Researcher: How does a small protein grip a helical surface where greasy side chains lie among charged and polar ones? The target is an XRE family transcriptional regulator from Phaeodactylibacter.

Target sequence: METYPDIPSFFAEQGPEPIERFVSLNLDLSQRIYTLLQERSWSESDLARALSITEAEVSLRLGGTYDWRLREVVELEVVLGGALIMITE

Starting minibinder, 88 residues: MAKIKISDKIYLYMRPFPRAEGGKRYFQGVVVTETGLYPLRFIADGENINFIPYDPENEEIKEVIKKLEELLETRPEVILEAIEELLQ

Modelled complex:
């Protein structure tokens, strides 16, 4: 069951740049989350517990293709004690 | 982040994974195809690269991994230079 539109459907009218931007942001976000985990000496299991989701779901979300909801990102910032997103001028 | 063209309309986007053990370097990536996005990890131990998909039963990612392995055999500099760039 799809919880996110397939890539061709989402980008049928837009070309490849939005895909590249999505992947770049996702990988950047995952890298930042892993850095915060390392600073806290937390495993993915610790994060799963803090978020009340499974470790498998954490791994899936951090894989680089998850369509993060803003609420989920903010929850991570609270749980991890660090900023994940910044709005540019 | 590094972007590698694997073949026509298939690209790998990759970043270092913040973990290193011994001489092994860990990377996180997403393969972009016409049909979807496929996350994978890979471990570089010198010039030896092991590609690890998150969904190993997916037939499309199996095919992509074969192409990555062929690319590594025929034009290893494409992947190895991207790795070197990311580690600087």
């Amino acid at each position: 069951m799809e919880t996110y539109p397939d890539i061709p459907s989402f980008f049928a009218e837009q070309g490849p740049e939005p895909i590249e931007r999505f992947v770049s942001l996702n990988l950047d976000l995952s890298q930042r989350i892993y850095t915060l985990l390392q600073e806290r000496s937390w495993s993915e299991s610790d994060l799963a517990r803090a978020l009340s989701i499974t470790e498998a779901e954490v791994s899936l979300r951090l894989g680089g293709t998850y369509d993060w909801r803003l609420r989920e990102v903010v929850e991570l910032e609270v749980v991890l004690g660090g900023a994940l997103i910044m709005i540019t001028e | 982040m590094a972007k590698i063209k694997i073949s026509d309309k298939i690209y790998l986007y990759m970043r270092p994974f913040p973990r290193a053990e011994g001489g092994k370097r860990y990377f996180q990536g997403v393969v972009v195809t016409e049909t979807g996005l496929y996350p994978l990890r890979f471990i570089a131990d010198g010039e030896n690269i092991n590609f690890i998909p998150y969904d190993p039963e997916n037939e499309e990612i199996k095919e992509v991994i074969k192409k990555l392995e062929e690319l590594l055999e025929t034009r290893p500099e494409v992947i190895l230079e991207a790795i070197e760039e990311l580690l600087q």

Modeller: The binder must cover hydrophobic groups without stranding polar ones. All structures and outcomes here are computed, with no experimental check.

Researcher: The first step mutates the binder's strands: M14->L, Q28->L and V30->S. M14 grazes target L27, Q28 meets L27 and hydrogen-bonds to the L62 backbone, and V30 covers V23, L27, G64 and T65.

Modeller: Predicted binding is reduced. L28 moves to target S30 and Y34, and S30 of the binder retains only L27. Losing both hydrophobic cover and a hydrogen bond probably hurts.

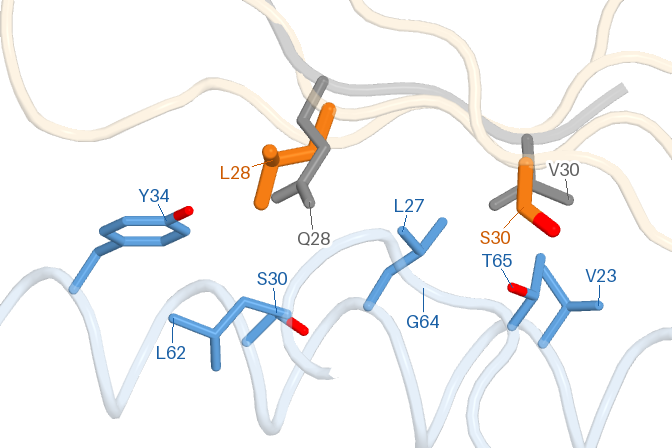
Q28->L and V30->S near target V23, L27 and L62, with old side chains gray, new ones orange and target residues blue. These views use one predicted model apiece and draw its polar contacts as dashes; some don't hold up in repeat predictions, and the text doesn't count them.

Researcher: And R15->Y, L37->E and Y54->F? R15 touches target L27, pairs with D28 and hydrogen-bonds to Q31. L37 covers I7, F22, V23 and T65; Y54 meets G63.

Modeller: This comes out behind in the prediction. The pose shifts, Y15 trades the salt bridge for a hydrogen bond, and F54 adds target L60. E37 touches only I19 and T65, and its carboxylate may suit that greasy patch poorly.

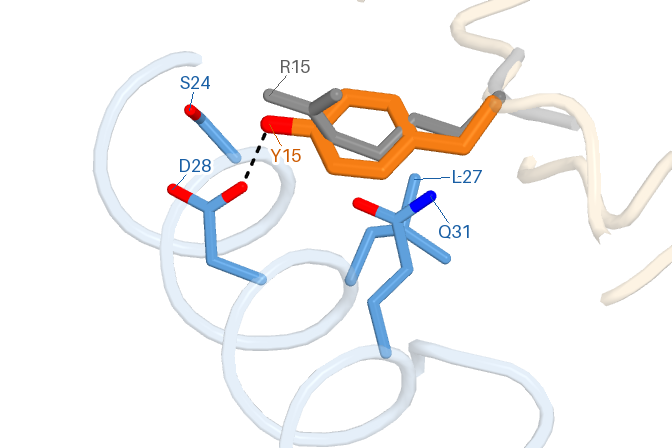
R15->Y near target L27, D28 and Q31, with the old binder laid onto the new pose.

Researcher: What about Y13->H, Q28->Y and V30->T? Y13 rests on target E20 and V23, while the other two flank L27.

Modeller: Predicted binding is essentially unchanged. H13 keeps both partners. Y28 and T30 form hydrogen bonds to the target backbone, perhaps offsetting reduced packing at position 30.

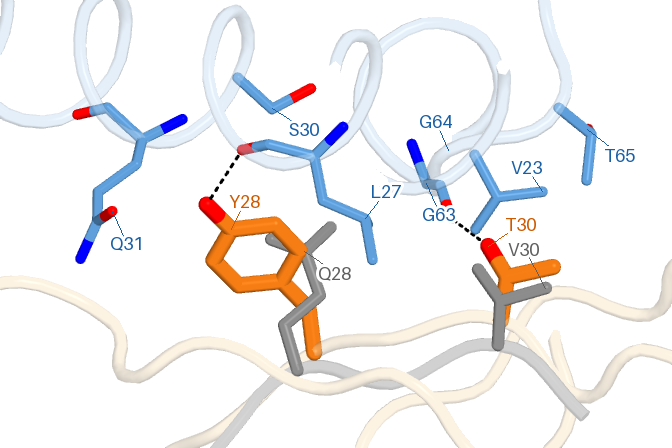
Q28->Y and V30->T near target L27, Q31 and G63.

Researcher: Take P16->F, Y26->E and T35->K. P16 skims target Q31, T35 skims P8, and Y26 has no lasting partner.

Modeller: Predicted affinity holds about level. All three remain peripheral, which probably explains the tolerance.

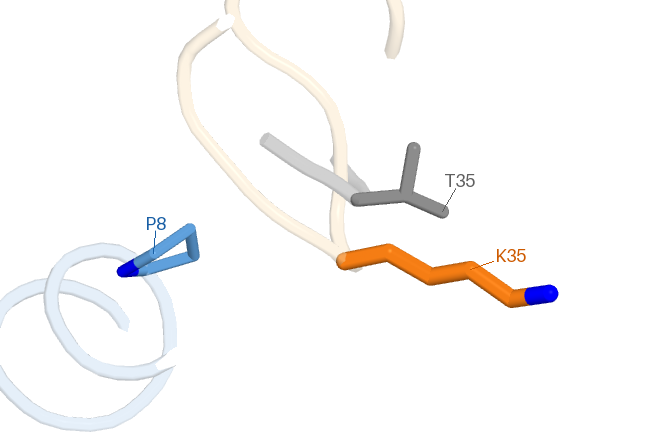
T35->K beside target P8.

Researcher: Suppose P16->L comes with Q28->R, replacing the light touch on target Q31 and the contacts with L27 and L62.

Modeller: The prediction shows no clear change. L16's backbone hydrogen-bonds to target Q31 and R28 pairs with E44, possibly just compensating for the glutamine's lost contacts.

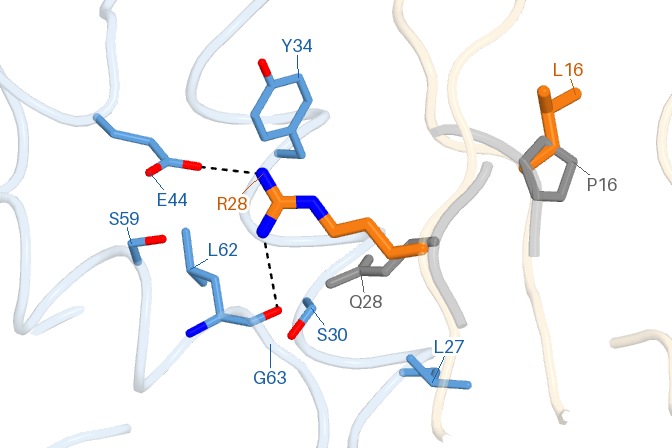
Q28->R and P16->L, with target L27, E44 and L62.

Researcher: How do R15->A and V32->E fare? R15 engages target L27, D28 and Q31, and V32 touches I19.

Modeller: They come out ahead in the prediction, giving the current lead. A15 keeps only target L27, E32 still meets I19, and binder M1 gains V23 and L27. The salt bridge is evidently dispensable; a smaller residue may let neighbours settle, though neither mutation is isolated.

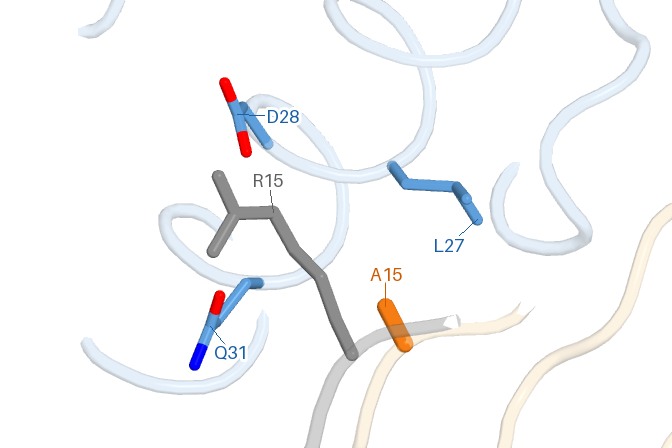
R15->A near target L27, D28 and Q31.

Researcher: On that lead, consider Y13->E, L37->A and P39->R. Y13 lies against target E20 and V23, L37 fills the patch around F22, and P39 meets G63 and T65.

Modeller: Predicted affinity falls sharply, and no reliable pose emerges. Placing an acid beside target E20 while stripping hydrophobic cover could explain it.

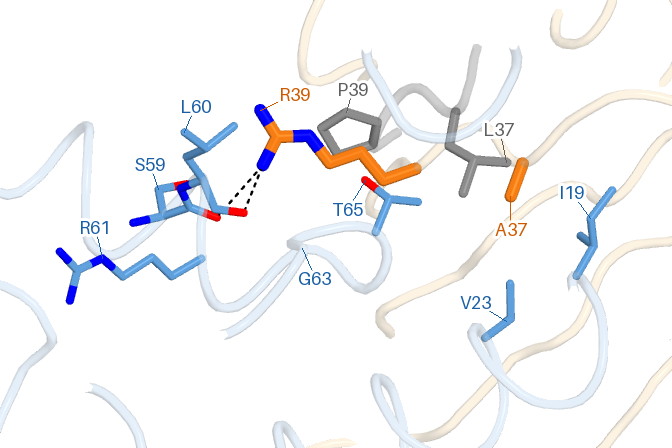
L37->A and P39->R, with target V23, G63 and T65.

Researcher: What of Y54->L alone? This loop tyrosine now touches target L60.

Modeller: It is expected to reduce affinity. Leucine reaches target S59 and L60, but binder Q28 loses G63. Tyrosine's ring and hydroxyl may fit this helix end better.

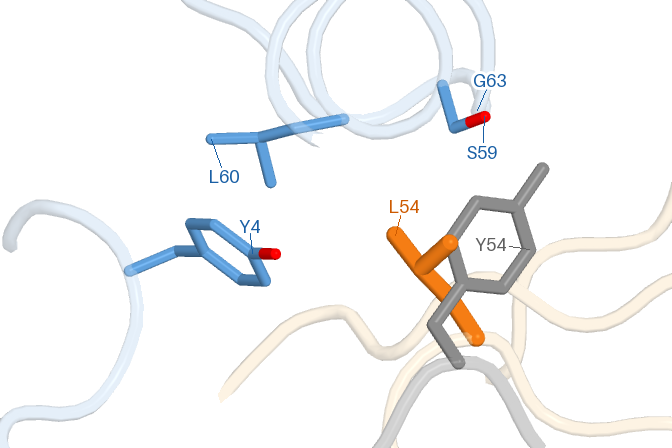
Y54->L near target S59, L60 and G63.

Researcher: Next come R19->G and L37->R. R19 brushes target E44; L37 covers I7, P8, F22, V23 and T65.

Modeller: The pair falls behind in the prediction. G19 has no stable contact and R37 reaches only target I19, so uncovering F22 is a likely cost.

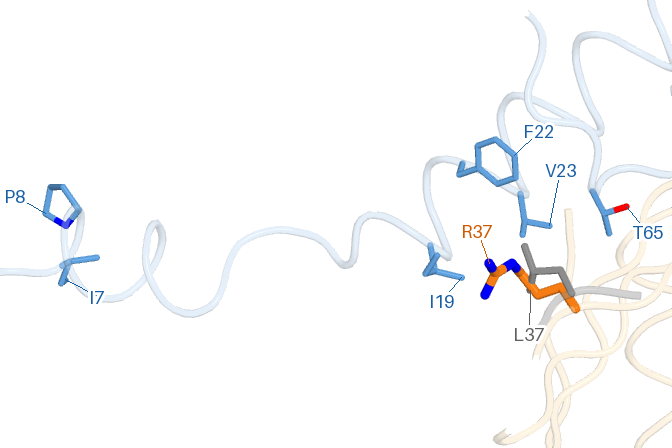
L37->R near target I19, F22 and V23.

Researcher: And P16->Y by itself, where proline hardly reaches target Q31?

Modeller: Predicted binding is improved, and this becomes the current lead. Y16's backbone hydrogen-bonds to target Q31, while binder Y54 gains a bond to S59. Removing proline frees a backbone NH, but L16 also bonded to Q31 without a net gain, so the explanation is incomplete.

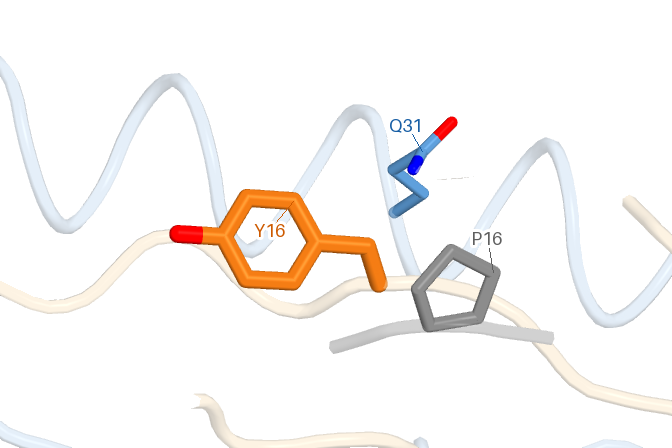
P16->Y beside target Q31.

Researcher: Now Y13->H, A20->E and L37->A. Y13 touches target E20 and V23, A20 grazes Q38, and L37 covers I7, I19, F22 and V23.

Modeller: Predicted binding is greatly reduced. H13 keeps only target V23 and A37 only I7, and binder E32 approaches the like-charged E20. Histidine was tolerated earlier, so the small alanine is the stronger suspect.

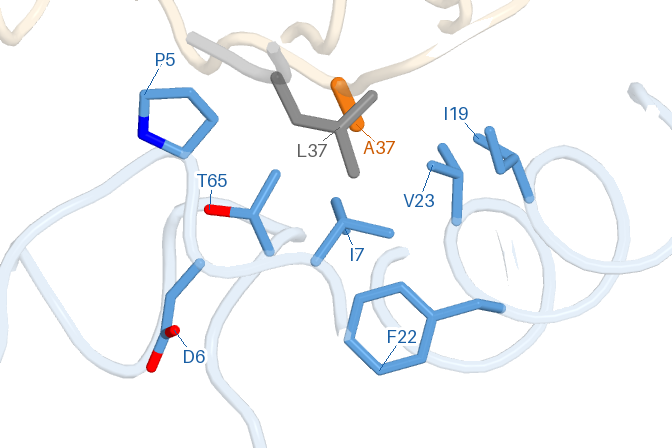
L37->A near target I7, I19, F22 and V23.

Researcher: What happens with V30->Y, E32->D and R41->K? V30 nestles among target V23, L27, G64 and T65, E32 skims I19, and R41 pairs with E44.

Modeller: The design lands far behind in the prediction, without a trustworthy pose. Tyrosine may be too large for valine's niche, though the other mutations could contribute.

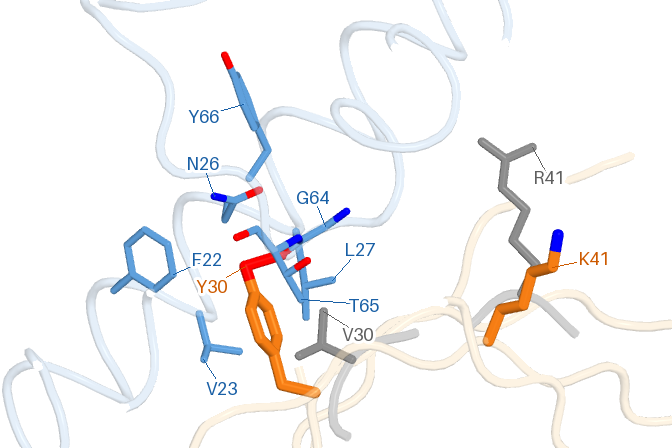
V30->Y and R41->K, with target V23, L27 and T65.

Researcher: Consider A15->I and G36->Y. A15 touches target L27, and G36 has no regular partner.

Modeller: Predicted affinity drops. I15 adds target S30 and Q31, and Y36 reaches P5, but binder F17 and Q28 lose contacts. Bulk at 15 probably crowds them.

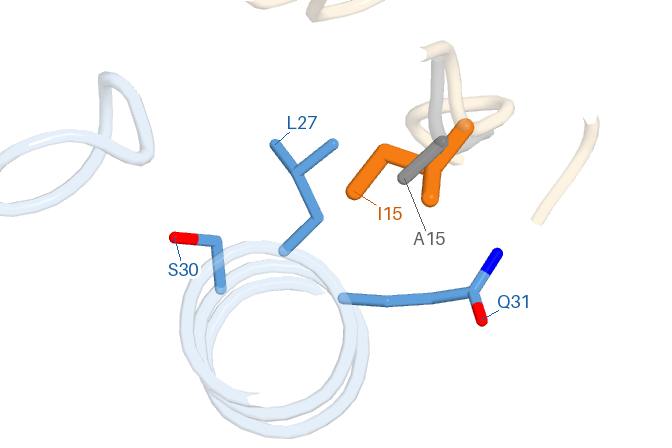
A15->I near target L27, S30 and Q31.

Researcher: And F17->Y with Y54->E? F17 spans target S30, Q31 and Y34; Y54 hydrogen-bonds to S59 and rests on G63.

Modeller: Together they are expected to reduce affinity substantially. Y17 retains only target Y34, and E54 scarcely reaches L60. Weakening both aromatic anchors is the likely cause.

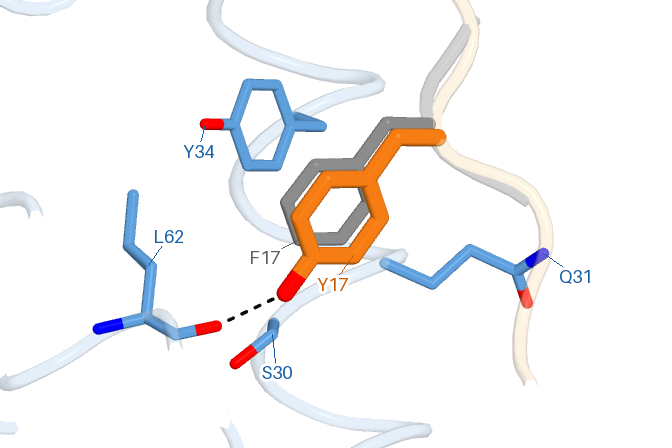
F17->Y near target S30, Q31, Y34 and L62.

Researcher: What does M1->R do? The methionine lies on target S24 and L27.

Modeller: Predicted binding is reduced. Arginine hydrogen-bonds to target S24 and pairs with D28, but leaves L27. Exposed polar bonds, competing with water, may not repay the lost hydrophobic contact.

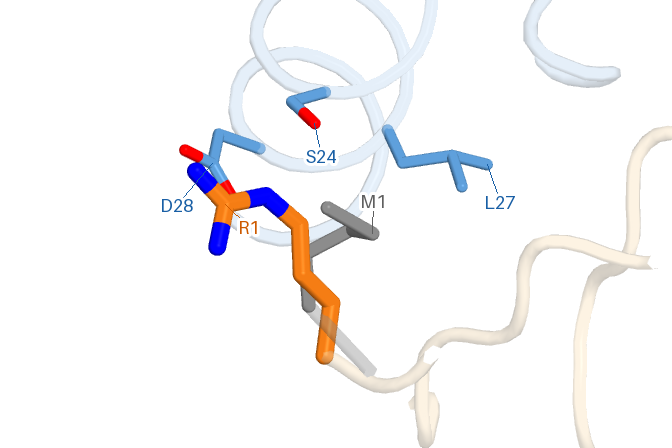
M1->R near target S24, L27 and D28.

Researcher: Then P18->S, E32->V and L37->K? P18 touches target Y34, E32 grazes I19, and L37 covers I7, I19, F22 and V23.

Modeller: Predicted affinity rises, making this the current lead. S18 keeps target Y34, binder F17 gains L62, and the restored V32 removes an acid near E20. K37 meets I19, F22 and T65, plausibly through its hydrocarbon stem, preserving the F22 contact that arginine lost. The credit cannot be divided.

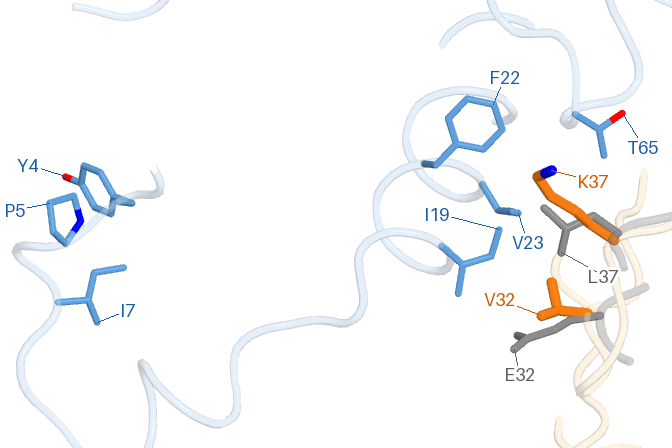
L37->K and E32->V near target I19, F22 and T65.

Researcher: How about K3->E, K37->E and R41->L? K3 pairs with target E20, K37 lies across I19, F22 and T65, and R41 pairs with E44.

Modeller: Predicted affinity falls steeply, with no dependable pose. Two salt-bridge partners vanish and two acids face an acidic target, so repulsion is plausible.

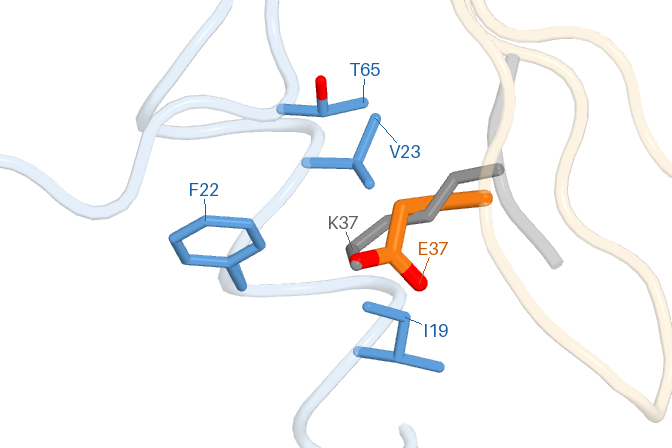
K37->E, with target I19, F22, V23 and T65.

Researcher: And Y13->L, A15->S and F17->N? Y13 meets target E20 and V23, A15 meets L27 and Q31, and F17 spans S30, Q31, Y34 and L62.

Modeller: This comes out far behind in the prediction. L13 keeps its partners, but S15 holds only target L27 and N17 only Y34. Losing the phenyl ring probably matters most.

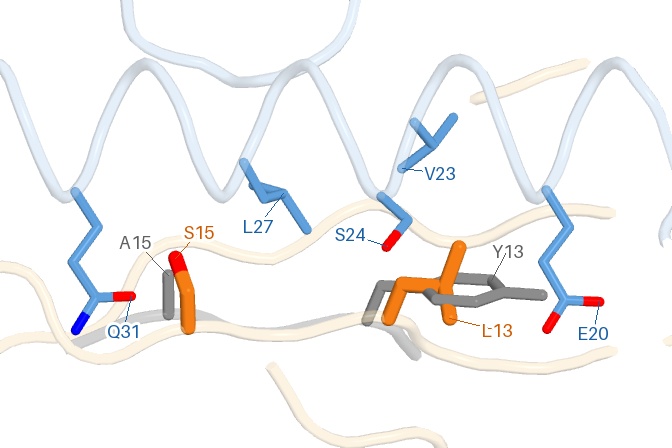
Y13->L and A15->S near target E20, V23, L27 and Q31.

Researcher: Which design is best overall?

Modeller: The one carrying R15->A, P16->Y, P18->S and L37->K, with V32 restored. It is far ahead of the start in the prediction, and its modelled interface is confident.

Final sequence: MAKIKISDKIYLYMAYFSRAEGGKRYFQGVVVTETGKYPLRFIADGENINFIPYDPENEEIKEVIKKLEELLETRPEVILEAIEELLQ

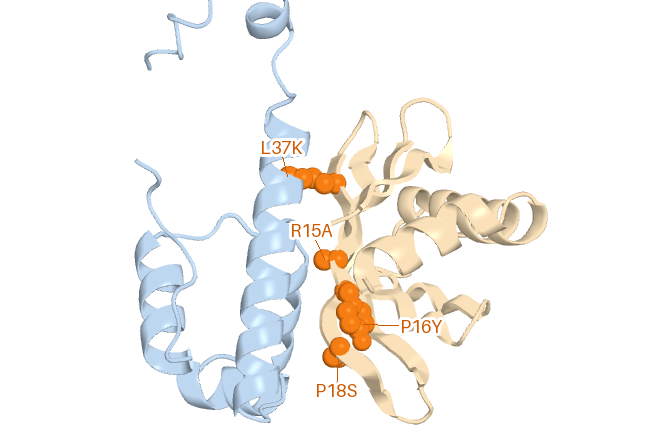
The final complex, target pale blue and binder pale orange, with side chains that differ from the start as orange spheres.

Researcher: So what does this target want?

Modeller: The predictions favor hydrophobic cover over target V23 and L27, supplied by binder M1, Y13, a small A15 and a compact V30. They favor phenylalanine at 17 against target Y34, tyrosine at 16, and tyrosine at 54 beside target S59, with binder Q28 bonding to the target backbone. Position 37 suits a side chain that reaches target F22, such as leucine or lysine, and binder K3 and R41 complement the target's E20 and E44.

They argue against bulk at 15 or 30, alanine or glutamate at 37, acids facing the target's acids, and trading hydrophobic contact for an exposed salt bridge. Much of this rests on combined mutations, so individual preferences remain inferences.